Researcher: How does a binder cover exposed hydrophobic side chains when both positive and negative charges crowd around them? That is the problem at this site on UPF0215 protein Pcal_0119 from Pyrobaculum calidifontis.

The target sequence is: MAIAESFKVEDGFSVLAGVVARRDGTVEAVAVDTATVGGTDATEAAVRIAERLLKPDVSIIMLDGCVVSFYNWIDGEALWRRFGVPVACYVFEDPEGRVEEAVKKLFKDWELRIEAIRRLGWPTPYYTKSGYKIYIRSWGIDPADAGRAAELCAKFGKWPEPIRVAQLVASGVREYLSRRSR

The starting 67-residue minibinder is: MRDDDELNARGIFIFMIKLQRKLRSARNPEQRRLAARRIYELMREGGSIDFDEDEFEALFRYFERRQ

A model of the two together, with the target as the first chain:
Amino acid sequence: MAIAESFKVEDGFSVLAGVVARRDGTVEAVAVDTATVGGTDATEAAVRIAERLLKPDVSIIMLDGCVVSFYNWIDGEALWRRFGVPVACYVFEDPEGRVEEAVKKLFKDWELRIEAIRRLGWPTPYYTKSGYKIYIRSWGIDPADAGRAAELCAKFGKWPEPIRVAQLVASGVREYLSRRSR
Amino acid sequence: MRDDDELNARGIFIFMIKLQRKLRSARNPEQRRLAARRIYELMREGGSIDFDEDEFEALFRYFERRQ
């Protein structure tokens, strides 16, 4: 199962999309939910998606990052403890901390927020056979095994196919909702 | 001091809205950067924001990657 998100700052909401796919990339199920841009509720949105989508044959929950929806976050340990399914967050670009300096003034709870994000753990670099560098946080699975799982699902570049589909679903739903909220 | 922090937060928030809108409408990476810089310069000159060039670049890259 994969979860990704899409948001526009002006909307105040972020669309989270969950996708269940087979190892061959066949999409079997989709669900969507919302979280708050800059909020603290992304874990709860991910829980609701997992409650609708998880079945006994799902072997991993793949997150398109843990820090989502503008410094909101998905607590991968909480998901793992709740569902008993391995969880991994994947970052497909070099993490740079300079955004934090620019945006910390936006958050009255900055110190508590950044501490909660840091408790997610330090990402482990992983190099794919195709030459991409990704960064992994995982729970219930070693980062190397989570990296191999992502590679097995990646057909057309660096993203696992279920993550790519989740990104597209989230973006499409977000565009639809943005038009309706005008 | 709190009032100043709220005004800064509002300015940064408005900047991010304008930036994201321009990134969606620009044709190519060079036009995206030029449009973004114009927003930054106008808002900084108008006193709506006070963040520096490094912070501008960080915000620009953050939202550009999410297009």
């Amino acid at each position: 199962m994969a979860i990704a998100e899409s948001f526009k700052v002006e909307d105040g909401f972020s669309v989270l999309a969950g996708v269940v796919a087979r190892r061959d990339g066949t999409v079997e199920a989709v669900a969507v939910d919302t979280a708050t841009v800059g909020g603290t509720d992304a874990t709860e949105a991910a829980v609701r998606i997992a409650e609708r989508l998880l079945k006994p044959d799902v072997s991993i929950i793949m997150l398109d990052g843990c820090v989502v929806s503008f410094y909101n976050w998905i607590d991968g340990e909480a998901l793992w403890r709740r569902f008993g399914v391995p969880v991994a967050c994947y970052v497909f670009e070099d993490p740079e901390g300079r955004v934090e300096e620019a945006v910390k003034k936006l958050f009255k709870d900055w110190e508590l927020r950044i501490e909660a994000i840091r408790r997610l753990g330090w990402p482990t670099p992983y190099y794919t056979k195709s030459g991409y560098k990704i960064y992994i946080r995982s729970w219930g699975i070693d980062p190397a095994d989570a990296g191999r799982a992502a590679e097995l699902c990646a057909k057309f570049g660096k993203w696992p196919e279920p993550i790519r589909v989740a990104q597209l679903v989230a973006s499409g739903v977000r565009e639809y909702l943005s038009r309706r909220s005008r | 001091m709190r009032d100043d922090d709220e005004l800064n937060a509002r300015g940064i928030f408005i900047f991010m809205i304008k930036l994201q809108r321009k990134l969606r409408s620009a044709r190519n990476p060079e036009q995206r950067r030029l449009a973004a810089r114009r927003i930054y310069e106008l808002m900084r000159e108008g006193g709506s924001i006070d963040f520096d060039e490094d912070e501008f670049e960080a915000l620009f890259r953050y939202f550009e990657r999410r297009q």

Modeller: The structures here are computed rather than measured, so every effect on binding is a prediction. Each design is made from, and compared with, the best so far, the incumbent.

Researcher: How would binding shift if the binder took on L7K/M16P/E55L?

Modeller: It would likely weaken greatly. In helix 1, M16 rests against target V9, F70 and L106, while L7 has no lasting contact. E55, in helix 3, meets target E101 and A102. The variant cannot be placed reliably. Proline may break the helix, though its effect is not isolated.

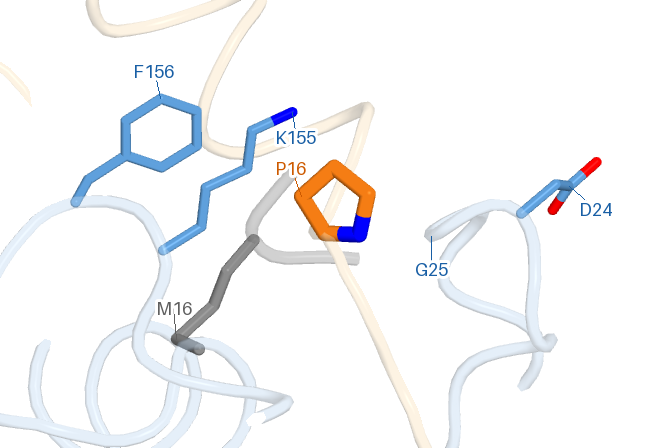
M16P near target D24, G25, K155 and F156, with the old binder overlaid on the new pose, the old side chain gray, the new orange and target residues blue. Each close-up shows one of several predicted models, with close polar atoms joined by dashes; a bond that most other predictions lack is treated as absent in the text.

Researcher: Is the I17H/L59W variant going to bind worse?

Modeller: Yes, far worse by prediction. I17 lies against target V9 and E10, and L59 against target A102. No dependable pose emerges, perhaps because histidine is too polar or tryptophan too bulky.

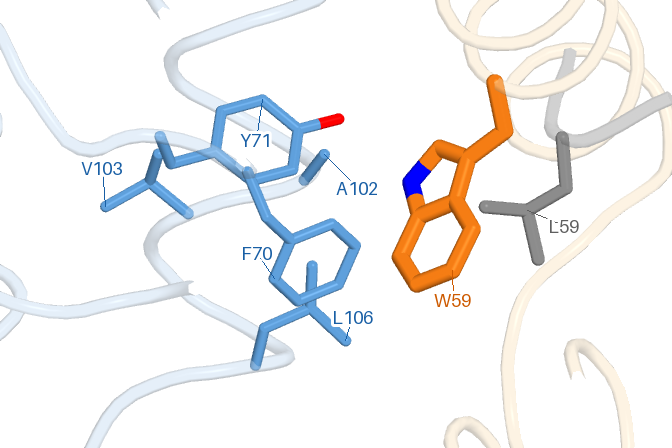
L59W with target F70, Y71, A102, V103 and L106.

Researcher: Does R24E favour or disfavour binding?

Modeller: It is predicted to disfavour it. R24 forms a salt bridge with target E10 despite lying against positive target K8. Glutamate leaves the pose uncertain, plausibly because attraction to E10 becomes repulsion.

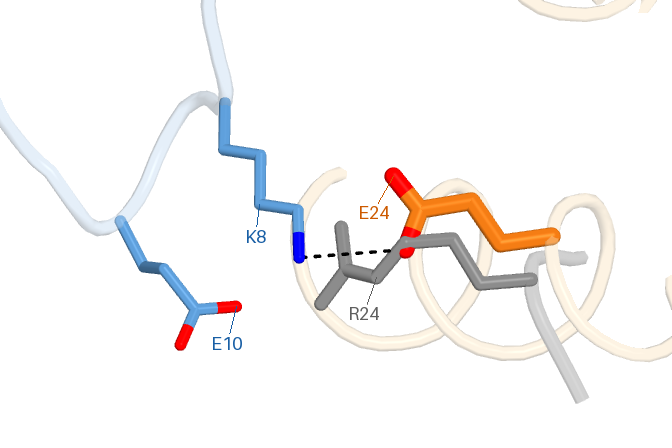
R24E with target K8 and E10.

Researcher: Is R10P/F13D/M16L a favourable change?

Modeller: No, it is modelled as unfavourable. R10 has no steady partner, but F13 and M16 both cover target V9. The variant has no convincing placement. A helical proline or a charge against valine could each be responsible, so leucine cannot be judged separately.

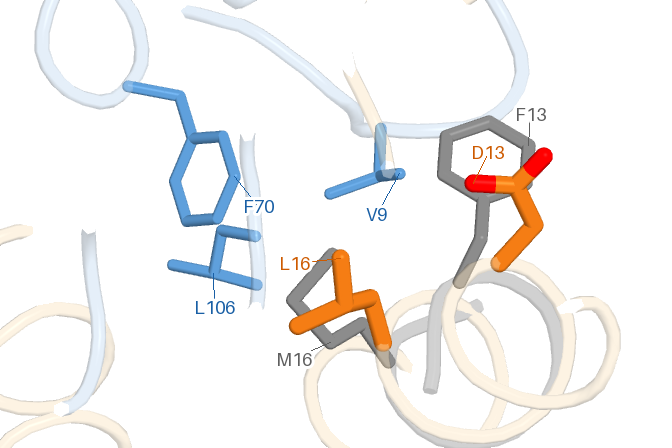
M16L and F13D with target V9, F70 and L106.

Researcher: What would I17V do to binding?

Modeller: It would probably strengthen it slightly, and this becomes the incumbent. Valine is one carbon smaller and still meets target V9 and E10, so the contacts do not explain the gain.

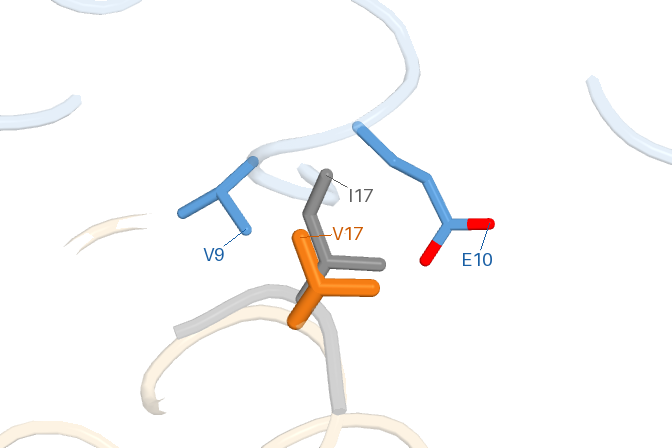
I17V with target V9 and E10.

Researcher: Will R21Y/D50E/E55V bind worse?

Modeller: Yes, much worse in the prediction. R21 pairs with target E10, loop residue D50 pairs with target K105, and E55 sits against target E101 and A102. Losing the arginine's salt bridge may matter, but there is no trustworthy pose to inspect.

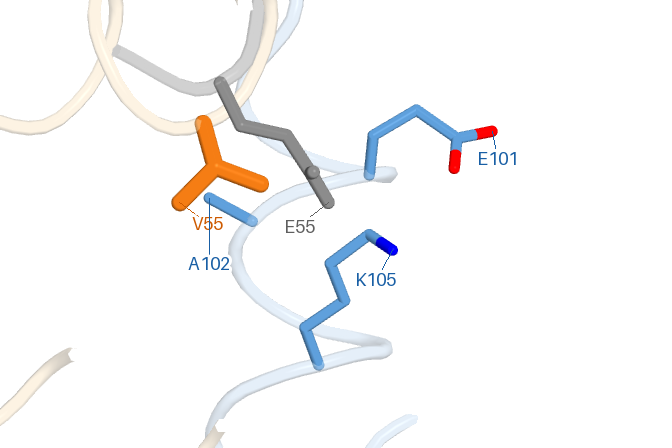
E55V with target E101, A102 and K105, old binder overlaid on the new pose.

Researcher: Comment on whether Q20E/R24W favours binding.

Modeller: It disfavours predicted binding. Q20 hydrogen-bonds to the backbone of target F7 and V9, whereas E20 bonds to that of V9 and E10, close to E10's negative charge. W24 still touches target K8 but cannot replace the salt bridge to E10.

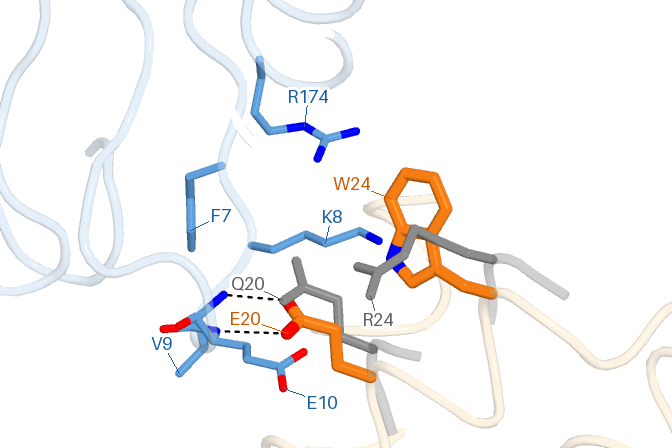
Q20E/R24W with target F7, K8, V9, E10 and R174.

Researcher: Is Q20E alone favourable?

Modeller: It is predicted to be neutral, so the incumbent stays. The backbone bonds again move to target V9 and E10. Binder R66 gains a salt bridge to target E5, while binder M16 leaves V9. This suggests that R24W, alone or in combination, caused the previous loss.

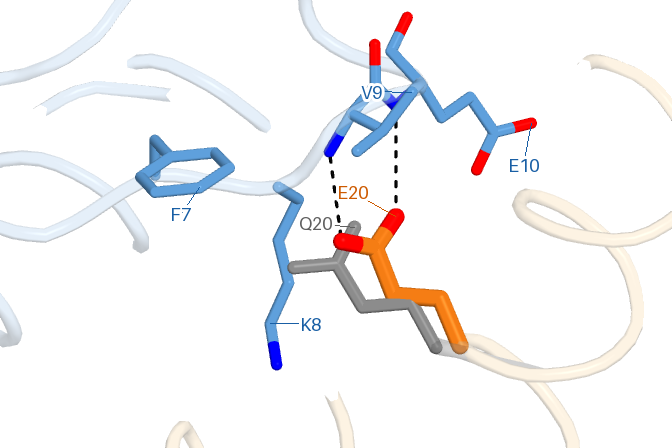
Q20E with target F7, K8, V9 and E10.

Researcher: How would binding respond to F13H/M16P/A58I?

Modeller: It would likely weaken sharply. F13 and M16 cover target V9, and A58 meets target R98 and V99. The variant finds no reliable pose. Proline in helix 1 is again a suspect, though the mutations cannot be separated.

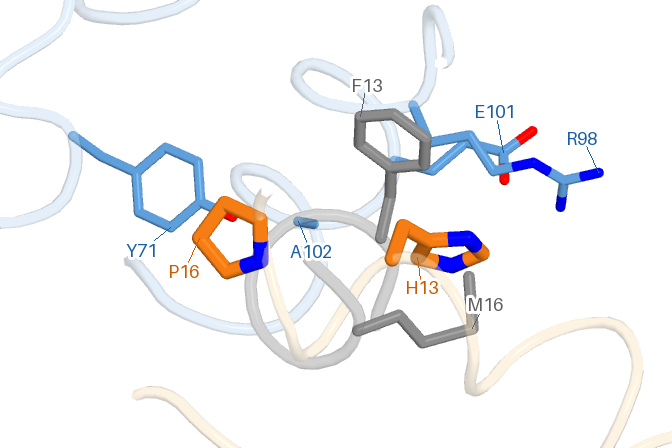
F13H and M16P with target Y71, R98, E101 and A102, old binder overlaid on the new pose.

Researcher: Is L7F/E55K/A58I going to bind worse?

Modeller: No, it is expected to bind better and becomes the incumbent. The pose shifts, with position 55 leaving like-charged target E101 for K105, and position 58 trading target R98 and V99 for A102, K105 and L106. Binder D5 and D54 gain salt bridges to target K108 and K105, while binder I12 and M16 leave L106. Binder position 7 still lacks a steady contact. Less repulsion and fuller packing may both contribute.

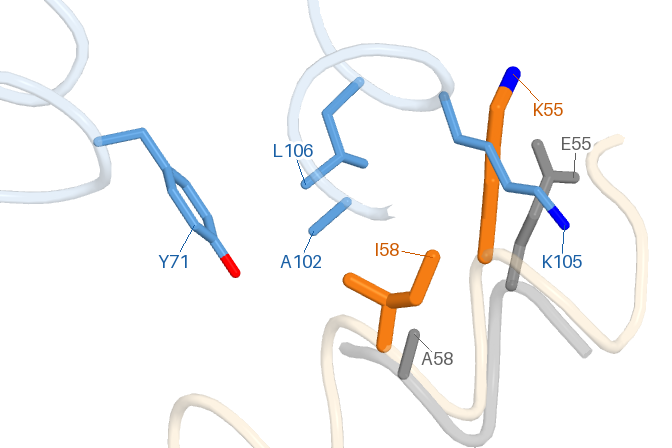
A58I and E55K with target Y71, A102, K105 and L106, old binder overlaid on the new pose.

Researcher: Does M1G/E6D/K18R favour or disfavour binding?

Modeller: It slightly favours modelled binding and is carried forward. Loop residue D6 reaches target K108, which the incumbent's E6 does not. Positions 1 and 18 have no stable contact before or after, and no single mutation can take the credit.

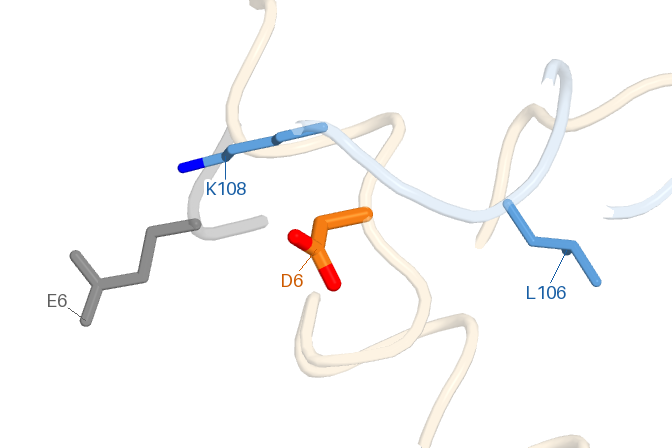
E6D with target L106 and K108, old binder overlaid on the new pose.

Researcher: Could you say whether D3L/K55L is favourable?

Modeller: Yes, it is computed to be favourable, giving a new incumbent. L55 keeps lysine's contact with target K105 and adds L106, while position 3 stays unengaged. Binder D52 now pairs with K105, and binder D54 switches to target R98. Leucine plausibly suits the hydrocarbon stem of K105 without bringing another positive charge.

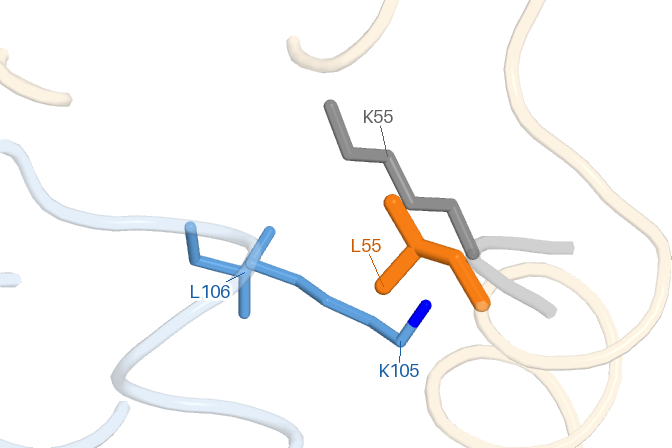
K55L with target K105 and L106.

Researcher: How would binding shift with F63M?

Modeller: It would probably weaken greatly. F63, in helix 3, nestles against target F7, V9 and F70, and with methionine the pose becomes uncertain. A flexible chain apparently cannot replace the flat ring in this cluster.

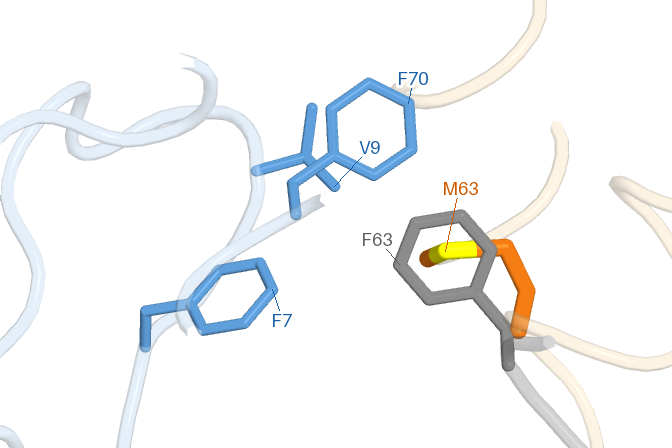
F63M with target F7, V9 and F70.

Researcher: Will D4A/R10K/L42A bind worse?

Modeller: Yes, the prediction is worse. Alanine gives up D4's contact with target K108, and binder F13 leaves target E10, although binder F7 gains target F70 and L106. Positions 10 and 42 have no steady target partner either way, so any effect there is presumably indirect.

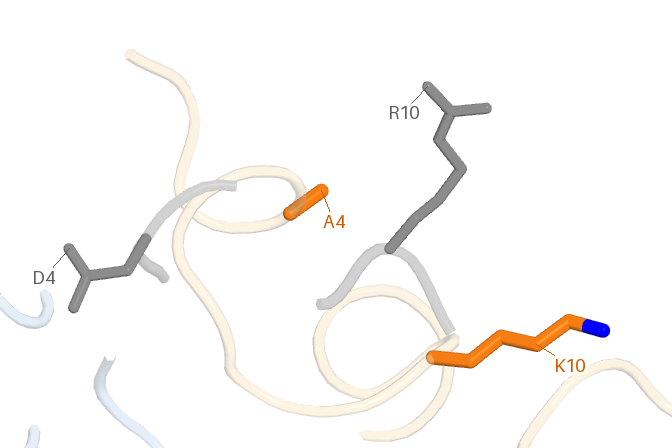
D4A and R10K, old binder overlaid on the new pose.

Researcher: Comment on whether D4H/Q20F/F63Y favours binding.

Modeller: It strongly disfavours predicted binding. The binder shifts, and position 4 leaves target K108 to graze K105. F20 and Y63 both disengage, losing the backbone hydrogen bonds and the aromatic packing. Phenylalanine's side chain cannot make glutamine's bonds, and tyrosine's hydroxyl may fit poorly, but neither is tested alone.

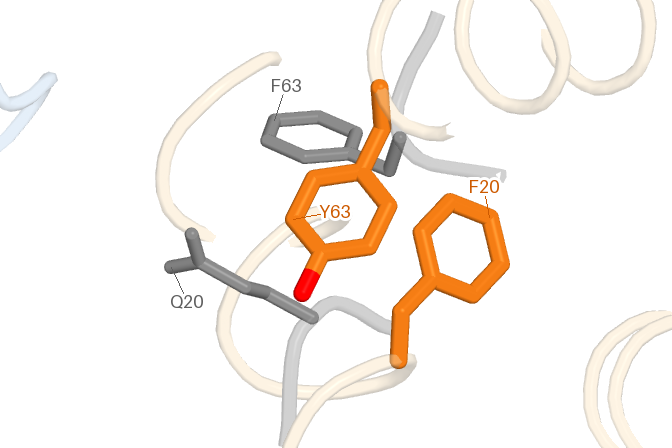
Q20F and F63Y, old binder overlaid on the new pose.

Researcher: Is D4A/D6A/I58F a favourable change?

Modeller: No, it is modelled as highly unfavourable. D4 touches target K108, which D6 just brushes, and I58 fits among target R98, E101, A102 and K105. No clear pose remains. The ring may be too large, or the lost negative charges may matter.

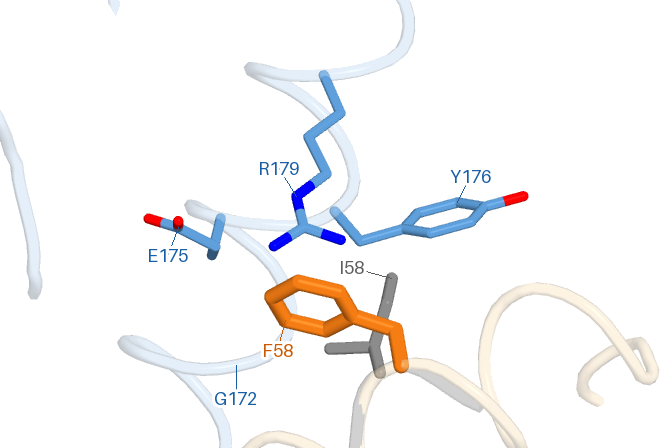
I58F with target G172, E175, Y176 and R179, old binder overlaid on the new pose.

Researcher: What would D4P/Q20E/Q31E do to binding?

Modeller: It would likely weaken it greatly. P4 only skims target K108, E20 keeps the backbone bond to target V9 but loses the one to F7, and position 31 remains unengaged. Binder F13 and V17 lose target E10 and V9, respectively. Since Q20E is neutral in an earlier incumbent, the other mutations or the changed background may be responsible.

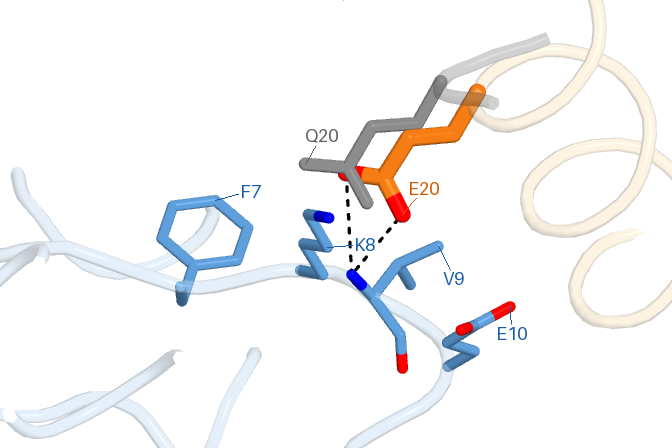
Q20E with target F7, K8, V9 and E10.

Researcher: Which design is best overall?

Modeller: The one carrying M1G/D3L/E6D/L7F/I17V/K18R/E55L/A58I relative to the start. It is predicted to bind far better, with moderate confidence in its interface.

Its sequence is: GRLDDDFNARGIFIFMVRLQRKLRSARNPEQRRLAARRIYELMREGGSIDFDEDLFEILFRYFERRQ

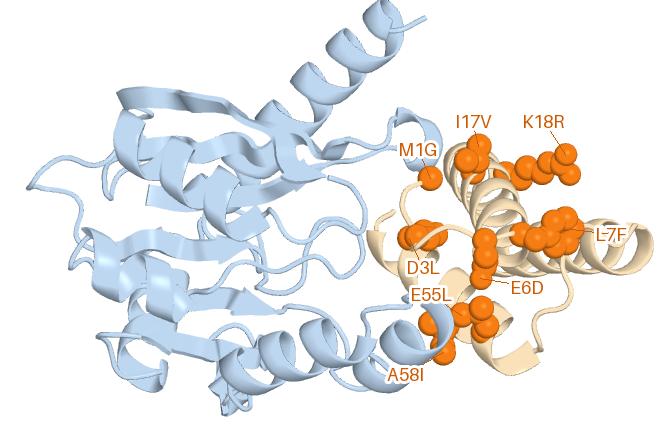
The final complex, with the target pale blue, the binder pale orange and side chains that differ from the start as orange spheres.

Researcher: What does this target want from a binder?

Modeller: The predictions favour a hydrophobic centre built from helices 1 and 3. Binder F13, M16 and V17 cover target V9, while the rings of binder Y62 and F63 meet target F7 and F70. The evidence for needing a ring is clearest at 63. Aliphatic side chains at binder 55, 58 and 59 suit the target's surface around A102, K105 and L106, although the gains at 55 and 58 come alongside other mutations.

Around that centre, they favour a side chain at binder 20 that hydrogen-bonds to the target backbone, and complementary charges. Binder R21, R65 and R66 pair with target E10, E93 and E5, and binder D4, D52 and D54 meet target K108, K105 and R98. Arginine is also preferred at binder 24.

The predictions argue directly against R24E and F63M. Less directly, they argue against proline in helix 1, large rings at binder 58 or 59, and replacing binder D4.